User: Which surface of the Stress-response A/B barrel domain-containing protein from the Fusarium solani species complex does this 94-residue minibinder cover?

Target: MANRVHRITMFKMPSEADRAVLLEQYNKLSANQQKDGKPYILSMVVGAADEDARSQGYHFVSKTEFASMEDMKYYDEECKAHSDLKTTVKTLGVQGVLTIYFKPQAIGGIDNA

Starting binder: GEEELTEEEKEENEREAKEFKRNLIKNTKSALKDAPVPTLEFLEETFYSLYNFYMEDIKSPVLRAKLESPAFINRMMGRAKKLLREELEEIRRR

A model of the two together, with the target as the first chain:
């Protein structure tokens, strides 16, 4: 099994209404994402952050997984569904964005034994 | 080499640049107002996170080069720093 590229993007987005719009855009992304006519995002988990002082003002998180760095770069640079999401996000109140990506160096938990 | 742009392409780049600047400044200001006591470090982190995010959607090579230029970045950061000074002065009056 090939190692996946994991990506996390977090948004500072204080408006609940804006977060609802963003969530709907991620639902559309999930439905419309494709590369060469085929879905290519292997996993996508998205949600609003629960209240916690350690969150440092981040209100929303998406976590995506790709088969390769090439697919993640496609997501960034060429994916129409992701571009449509970004176009909508430009209309929303965003106070910060953090994106990191990585390949797993350790995998664990009951479901991964 | 740099290619001469059509008038339509120039107008589209100008529209995108205006939108980019507006969003960057508007949302930086919003973040400063929501912070209890914003610092220069907070401003810089906010500014670049938004700048980098909005740059993801810039397709035109000519426009991208303009928005990545030190002159543009310094001018926009200058505007952001002015917003920080104004916010800190407002806080002092309380």
């Amino acid at each position: 099994m090939a190692n996946r590229v994991h990506r996390i993007t977090m948004f500072k987005m204080p408006s609940e209404a804006d977060r609802a719009v963003l969530l709907e855009q991620y639902n559309k992304l999930s439905a419309n994402q494709q590369k060469d006519g085929k879905p290519y995002i292997l996993s996508m988990v998205v949600g609003a952050a629960d209240e916690d002082a350690r969150s440092q003002g981040y209100h929303f998180v998406s976590k995506t997984e790709f088969a390769s760095m090439e697919d993640m770069k496609y997501y960034d640079e060429e994916c129409k569904a992701h571009s449509d999401l970004k176009t909508t996000v430009k209309t929303l109140g965003v106070q910060g964005v953090l994106t990191i990506y990585f390949k797993p160096q350790a995998i664990g938990g009951i479901d991964n034994a | 080499g740099e290619e001469e742009l059509t008038e339509e392409e120039k107008e589209e780049n100008e529209r995108e640049a205006k939108e980019f600047k507006r969003n960057l400044i508007k949302n930086t200001k919003s973040a400063l107002k929501d912070a209890p006591v914003p610092t220069l470090e907070f401003l810089e982190e906010t500014f670049y996170s938004l700048y980098n995010f909005y740059m993801e959607d810039i397709k035109s090579p000519v426009l991208r080069a303009k928005l990545e230029s030190p002159a543009f970045i310094n001018r926009m950061m200058g505007r952001a720093k002015k917003l920080l000074r104004e916010e800190l002065e407002e806080i002092r009056r309380r």

Advisor: It covers a helical stretch of the target bearing Lys86, Val89 and Lys90, the following loop with Val94, and the strand residues Phe11, Gln95 and Val97. The binder meets them with its first two helices. All structures and binding outcomes here are computed rather than measured. Each candidate is made from the best design so far, the incumbent, and compared with it.

User: In binder helix 2, Phe53 rests against target Phe11, Val89 and Val97, and Tyr54 against target Lys90. Does F53Y with Y54D make the association less stable?

Advisor: Yes, the predicted association is less stable. Tyr53 keeps the same partners, but Asp54 has no lasting contact, and gains elsewhere, including a salt bridge from binder Glu56 to target Arg7, do not compensate. A hydroxyl in a nonpolar patch, the lost ring at 54, or both may be responsible.

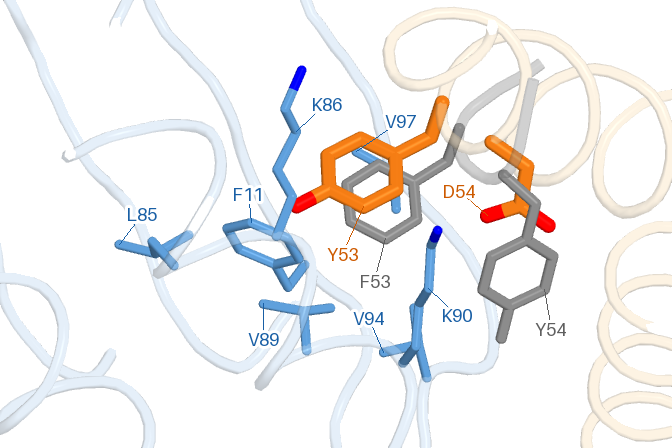
F53Y and Y54D near target Phe11, Val89, Lys90 and Val97, with old side chains gray, new ones orange and target residues blue. In every panel, a dashed line is a polar contact in that particular model; only those that persist from model to model count as bonds in the text.

User: Binder Ala31, in helix 1, touches target Gln95. Say whether A31V raises binding when paired with F53L at that nonpolar patch.

Advisor: It doesn't; it lowers predicted binding sharply. The binder cannot be placed reliably, so its new contacts are unknown. Valine may crowd target Gln95, or leucine may fill the patch poorly.

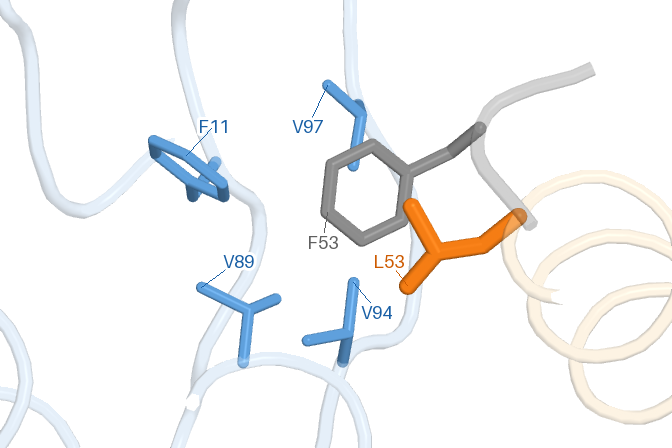
F53L with target Phe11, Val89, Val94 and Val97.

User: Binder Glu56, in helix 2, forms a salt bridge with target Lys86 but lies near the like-charged target Asp76. True or false: E56W, with F53W at the patch, would boost affinity.

Advisor: False; predicted affinity goes far down. Trp53 keeps the old partners and adds target Lys86, while Trp56 leans on target Asp76. The lost salt bridge or the bulk of two tryptophans may outweigh any relief from charge repulsion.

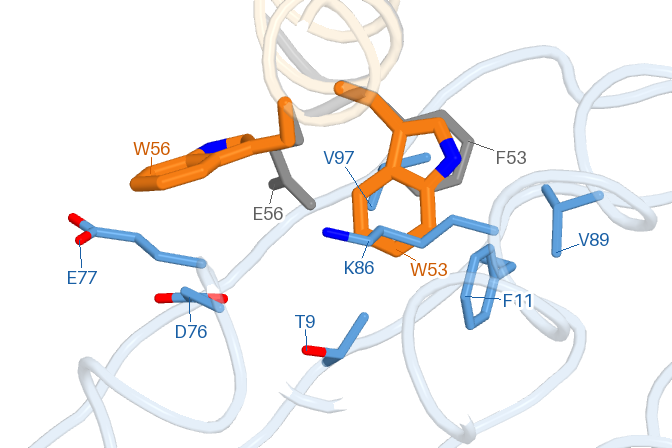
F53W and E56W among target Phe11, Asp76, Lys86, Val89 and Val97.

User: Binder Ser49, in helix 2, hydrogen-bonds to the backbone of target Val97. Does the S49P candidate retain less affinity than the incumbent?

Advisor: Yes, it is predicted to retain less. Proline only grazes Val97, and the hydrogen bond is gone. Lacking a backbone amide hydrogen, it probably also strains the helix.

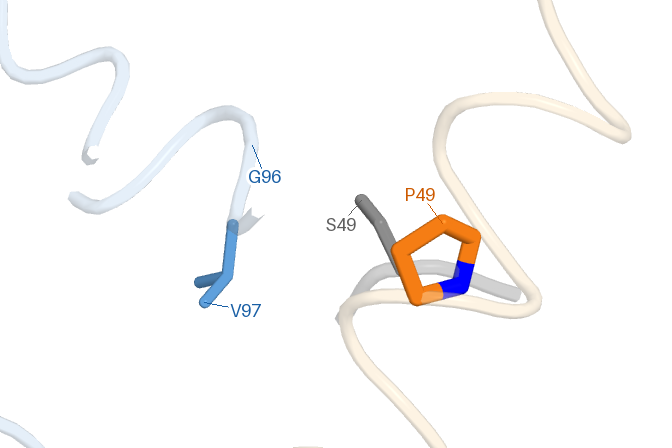
S49P beside target Gly96 and Val97.

User: Binder Asp57, in helix 2, makes a salt bridge with target Lys90. Is the binder worse after D57A, with F53P replacing the ring at the patch?

Advisor: Yes, it is expected to bind far worse. No dependable arrangement of the complex emerges. The changes remove both a ring and a charge, and proline may distort the helix, but their shares cannot be separated.

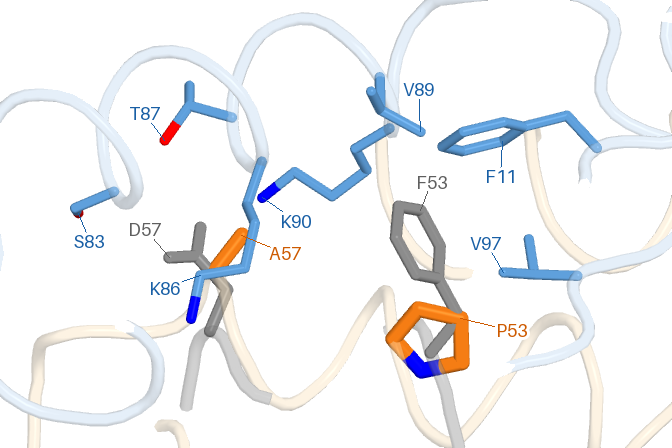
D57A and F53P near target Phe11, Lys86, Val89 and Lys90.

User: D57L alone replaces that same partner of target Lys90. Will the target be bound less tightly?

Advisor: No, about equally tightly in the prediction, so the incumbent stays. Leu57 lies against target Lys86 and Lys90, and binder Glu19 picks up a salt bridge with the latter. Lysine's long hydrocarbon stem can accept a nonpolar neighbour, which, along with the substitute bridge, may offset the loss.

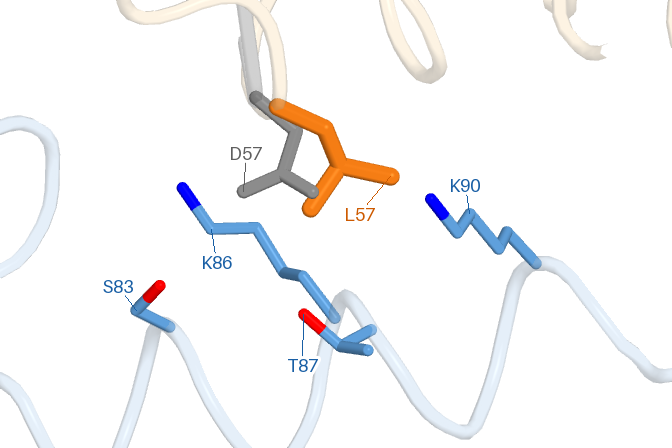
D57L with target Ser83, Lys86, Thr87 and Lys90.

User: Binder Glu2, in a loop, and Glu87, in helix 4, have no lasting target contact. Does E2G with E87R make the association less stable?

Advisor: Yes, the modelled association becomes less stable. Neither new residue engages the target, so the contacts do not explain it.

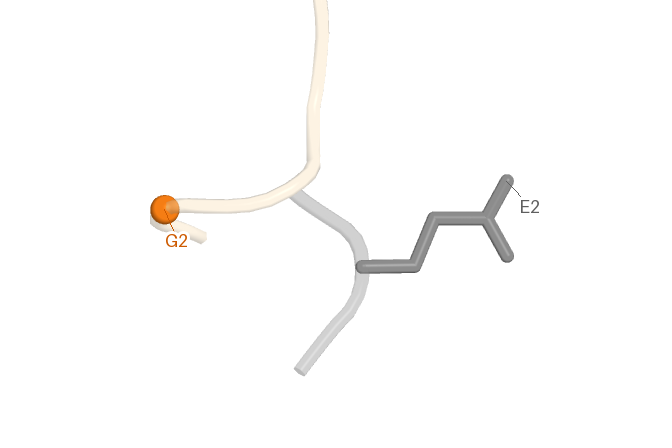
E2G, with the old binder laid onto the new pose and no target residue close enough to draw.

User: Binder Leu50, in helix 2, nestles against target Val94 and Gln95. Say whether L50R raises binding.

Advisor: It doesn't; computed binding falls steeply. The binder's position becomes uncertain. A long, charged arginine is probably hard to accommodate where leucine covers the target's nonpolar valine.

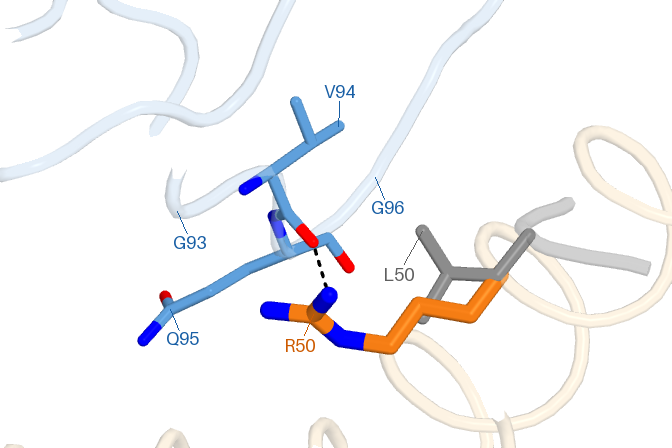
L50R beside target Gly93, Val94, Gln95 and Gly96.

User: Binder Thr46, in helix 2, just brushes target Gln95. True or false: T46I would boost affinity.

Advisor: False; predicted affinity goes down. Isoleucine makes fuller contact with Gln95, so lost contact is not the explanation. Perhaps a wholly nonpolar side chain suits this spot beside a polar amide less well.

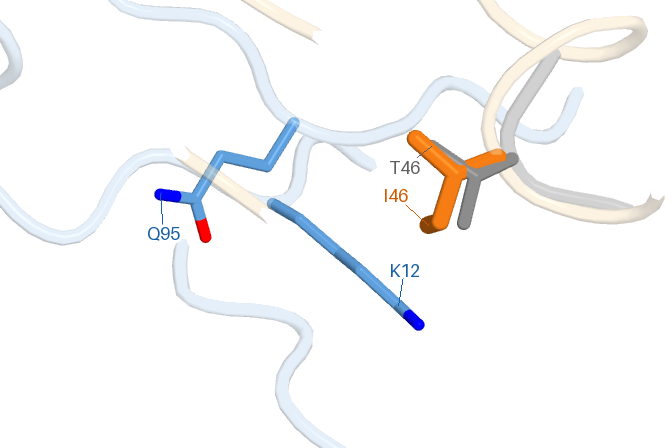
T46I with target Lys12 and Gln95.

User: In binder helix 1, Asn27 touches target Val94 and Asp34 hydrogen-bonds to target Gln95. Does the candidate with N27T and D34T retain less affinity than the incumbent?

Advisor: Yes, far less, by prediction. There is no trustworthy placement from which to read contacts. Threonine branches close to the backbone and may fit these sites poorly or weaken the helix; either change could be responsible.

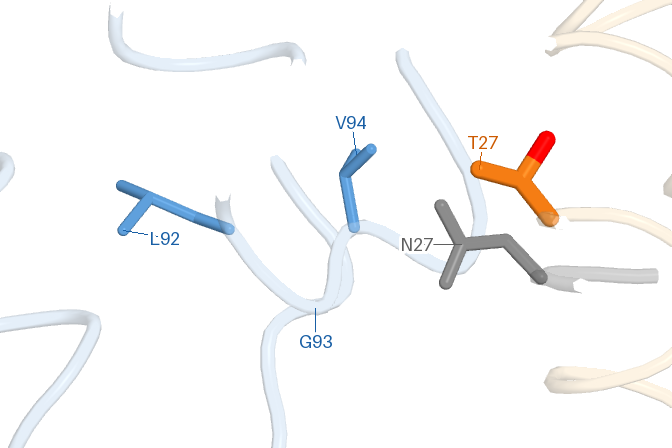
N27T near target Leu92, Gly93 and Val94.

User: S49P again replaces the serine bonded to target Val97, now with Y54G replacing the ring against target Lys90. Is this a worse binder than the incumbent?

Advisor: Yes, it is predicted to bind much worse. Both new residues only skim their partners, although binder Asp57 gains a salt bridge to target Lys86. The drop exceeds that of S49P alone, suggesting that glycine adds a cost through lost ring contact or a floppier helix.

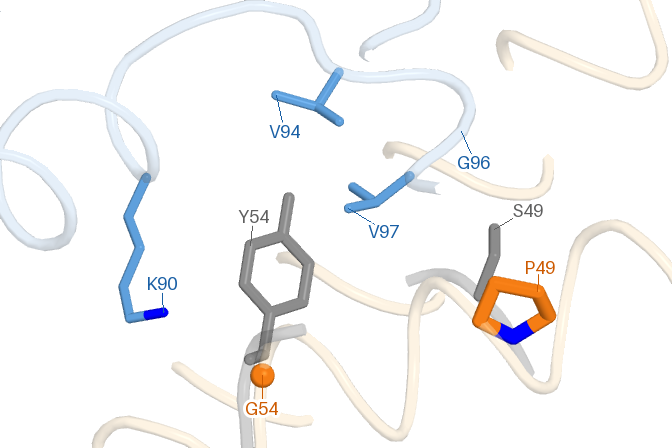
S49P and Y54G with target Lys90, Val94, Gly96 and Val97.

User: F53M alone replaces the ring touching target Phe11, Val89 and Val97. Will the target be bound less tightly?

Advisor: Yes, less tightly, as modelled. Methionine reaches target Val89, Val94 and Val97 but loses Phe11. This suggests that contact between the aromatic rings supplies something a flexible nonpolar chain does not.

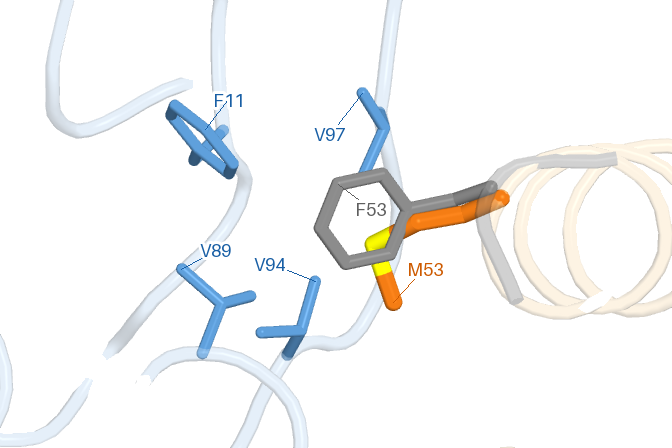
F53M among target Phe11, Val89, Val94 and Val97.

User: Binder Leu50 meets target Val94 and Gln95, and binder Glu56 pairs with target Lys86. Does L50V with E56V make the association less stable?

Advisor: Yes, the computed association is far less stable. How the binder would sit is unresolved. Valine may be too short at 50, cannot form the salt bridge at 56, and generally favors helices less than either original residue.

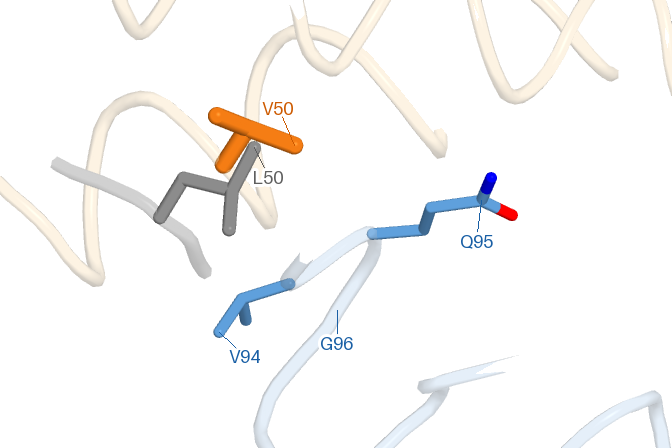
L50V beside target Val94, Gln95 and Gly96.

User: Binder Asn23, in helix 1, has only glancing contact with target Lys90. Say whether N23F raises binding.

Advisor: It does, in the prediction, and this candidate becomes the incumbent. Phe23 settles against target Lys90, plausibly covering its hydrocarbon stem. Binder Asn27 gains a hydrogen bond to the backbone of target Val94, binder Ser49 fits more closely against target Val97, and binder Phe53 reaches target Lys86, while binder Leu50 loses target Gln95. The ring may help seat both helices.

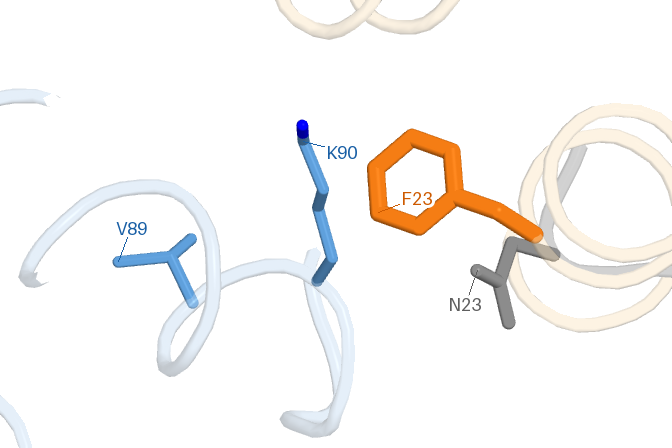
N23F with target Val89 and Lys90.

User: Binder Phe20, in helix 1, and Glu87, in helix 4, make no sustained target contact. True or false: F20I with E87Q would boost affinity.

Advisor: True, predicted affinity goes up, and both changes join N23F in the incumbent. Neither new residue has a steady target partner, so the contacts leave the gain unexplained. An effect on the binder's own packing or charge is possible, but neither change can be credited alone.

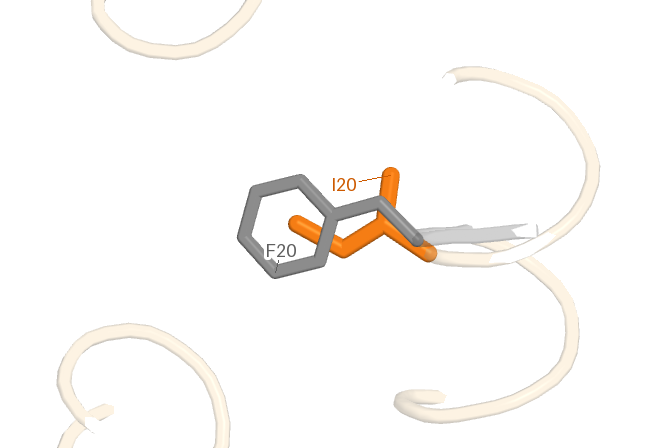
F20I, with no target residue near enough to draw.

User: Binder Phe23 now rests on target Lys90, while binder Leu84, in helix 4, has no regular target partner. Does the candidate with F23N and L84F retain less affinity than the incumbent?

Advisor: Yes, it is predicted to retain much less. Asn23 hydrogen-bonds to the backbone of target Lys90, and Phe84 stays off the interface. Binder Asn27 loses its hydrogen bond to target Val94, and binder Phe53 loses target Lys86. Undoing those gains probably hurts, though L84F may contribute.

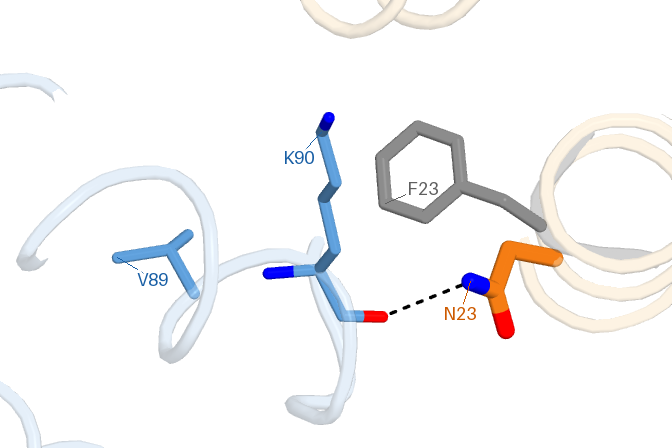
F23N beside target Val89 and Lys90.

User: Suppose F23N, replacing that ring on target Lys90, comes instead with P36E, at a binder loop position without lasting target contact. Is this a worse binder than the incumbent?

Advisor: Yes, it is expected to bind worse. Asn23 again bonds to the backbone of target Lys90, the same contacts of binder Asn27 and Phe53 disappear, and Glu36 finds no steady partner. Binder Glu56 is no longer close to target Asp76, but that does not rescue it. Both reversals point to the value of the ring at 23, though each carries a second change.

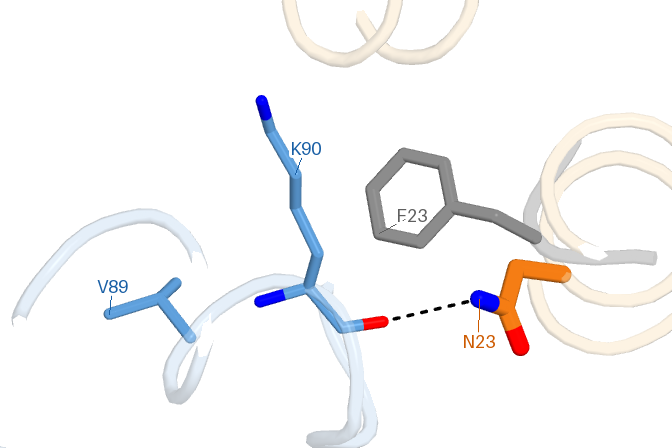
F23N with target Val89 and Lys90 alongside.

User: Which design is best overall?

Advisor: The incumbent carrying F20I, N23F and E87Q. It is predicted to bind far better than the starting binder, and its interface is modelled with confidence.

Final binder: GEEELTEEEKEENEREAKEIKRFLIKNTKSALKDAPVPTLEFLEETFYSLYNFYMEDIKSPVLRAKLESPAFINRMMGRAKKLLREQLEEIRRR

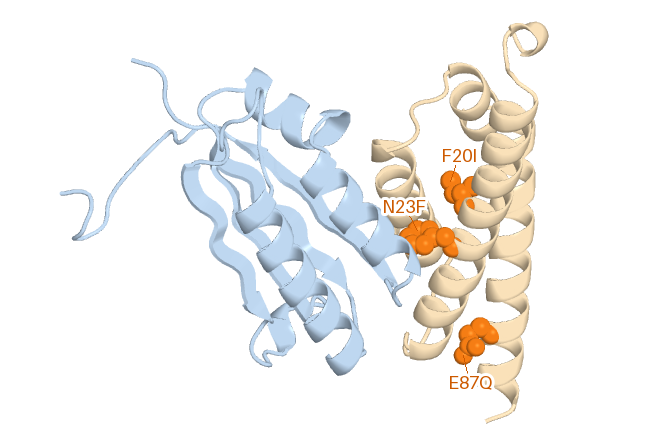
The whole final complex, with the target pale blue, the binder pale orange and side chains that differ from the start as orange spheres.

User: What does this target want from a binder?

Advisor: The predictions favor a closely fitted nonpolar centre: phenylalanine at binder position 53 against target Phe11, Val89 and Val97, leucine at 50 against target Val94, and aromatic rings at 23 and 54 against target Lys90. Single changes support the choices at 23, 50 and 53; the case for 54 rests on paired changes.

Around that centre, they favor keeping polar partners: binder Asn27 and Ser49 for the backbone of target Val94 and Val97, binder Ser30 and Asp34 for target Gln95, and binder Glu56 and Asp57 for the target's lysines. Most of these are not tested singly, and leucine serves about as well at 57. Away from the interface, F20I and E87Q are favored as a pair.

They disfavor proline or glycine along the binding face of helix 2, arginine at 50, isoleucine at 46, and every candidate that replaces binder Phe53. Extra contact alone does not ensure better predicted binding; the side chain's shape and polarity need to suit the surface beneath it.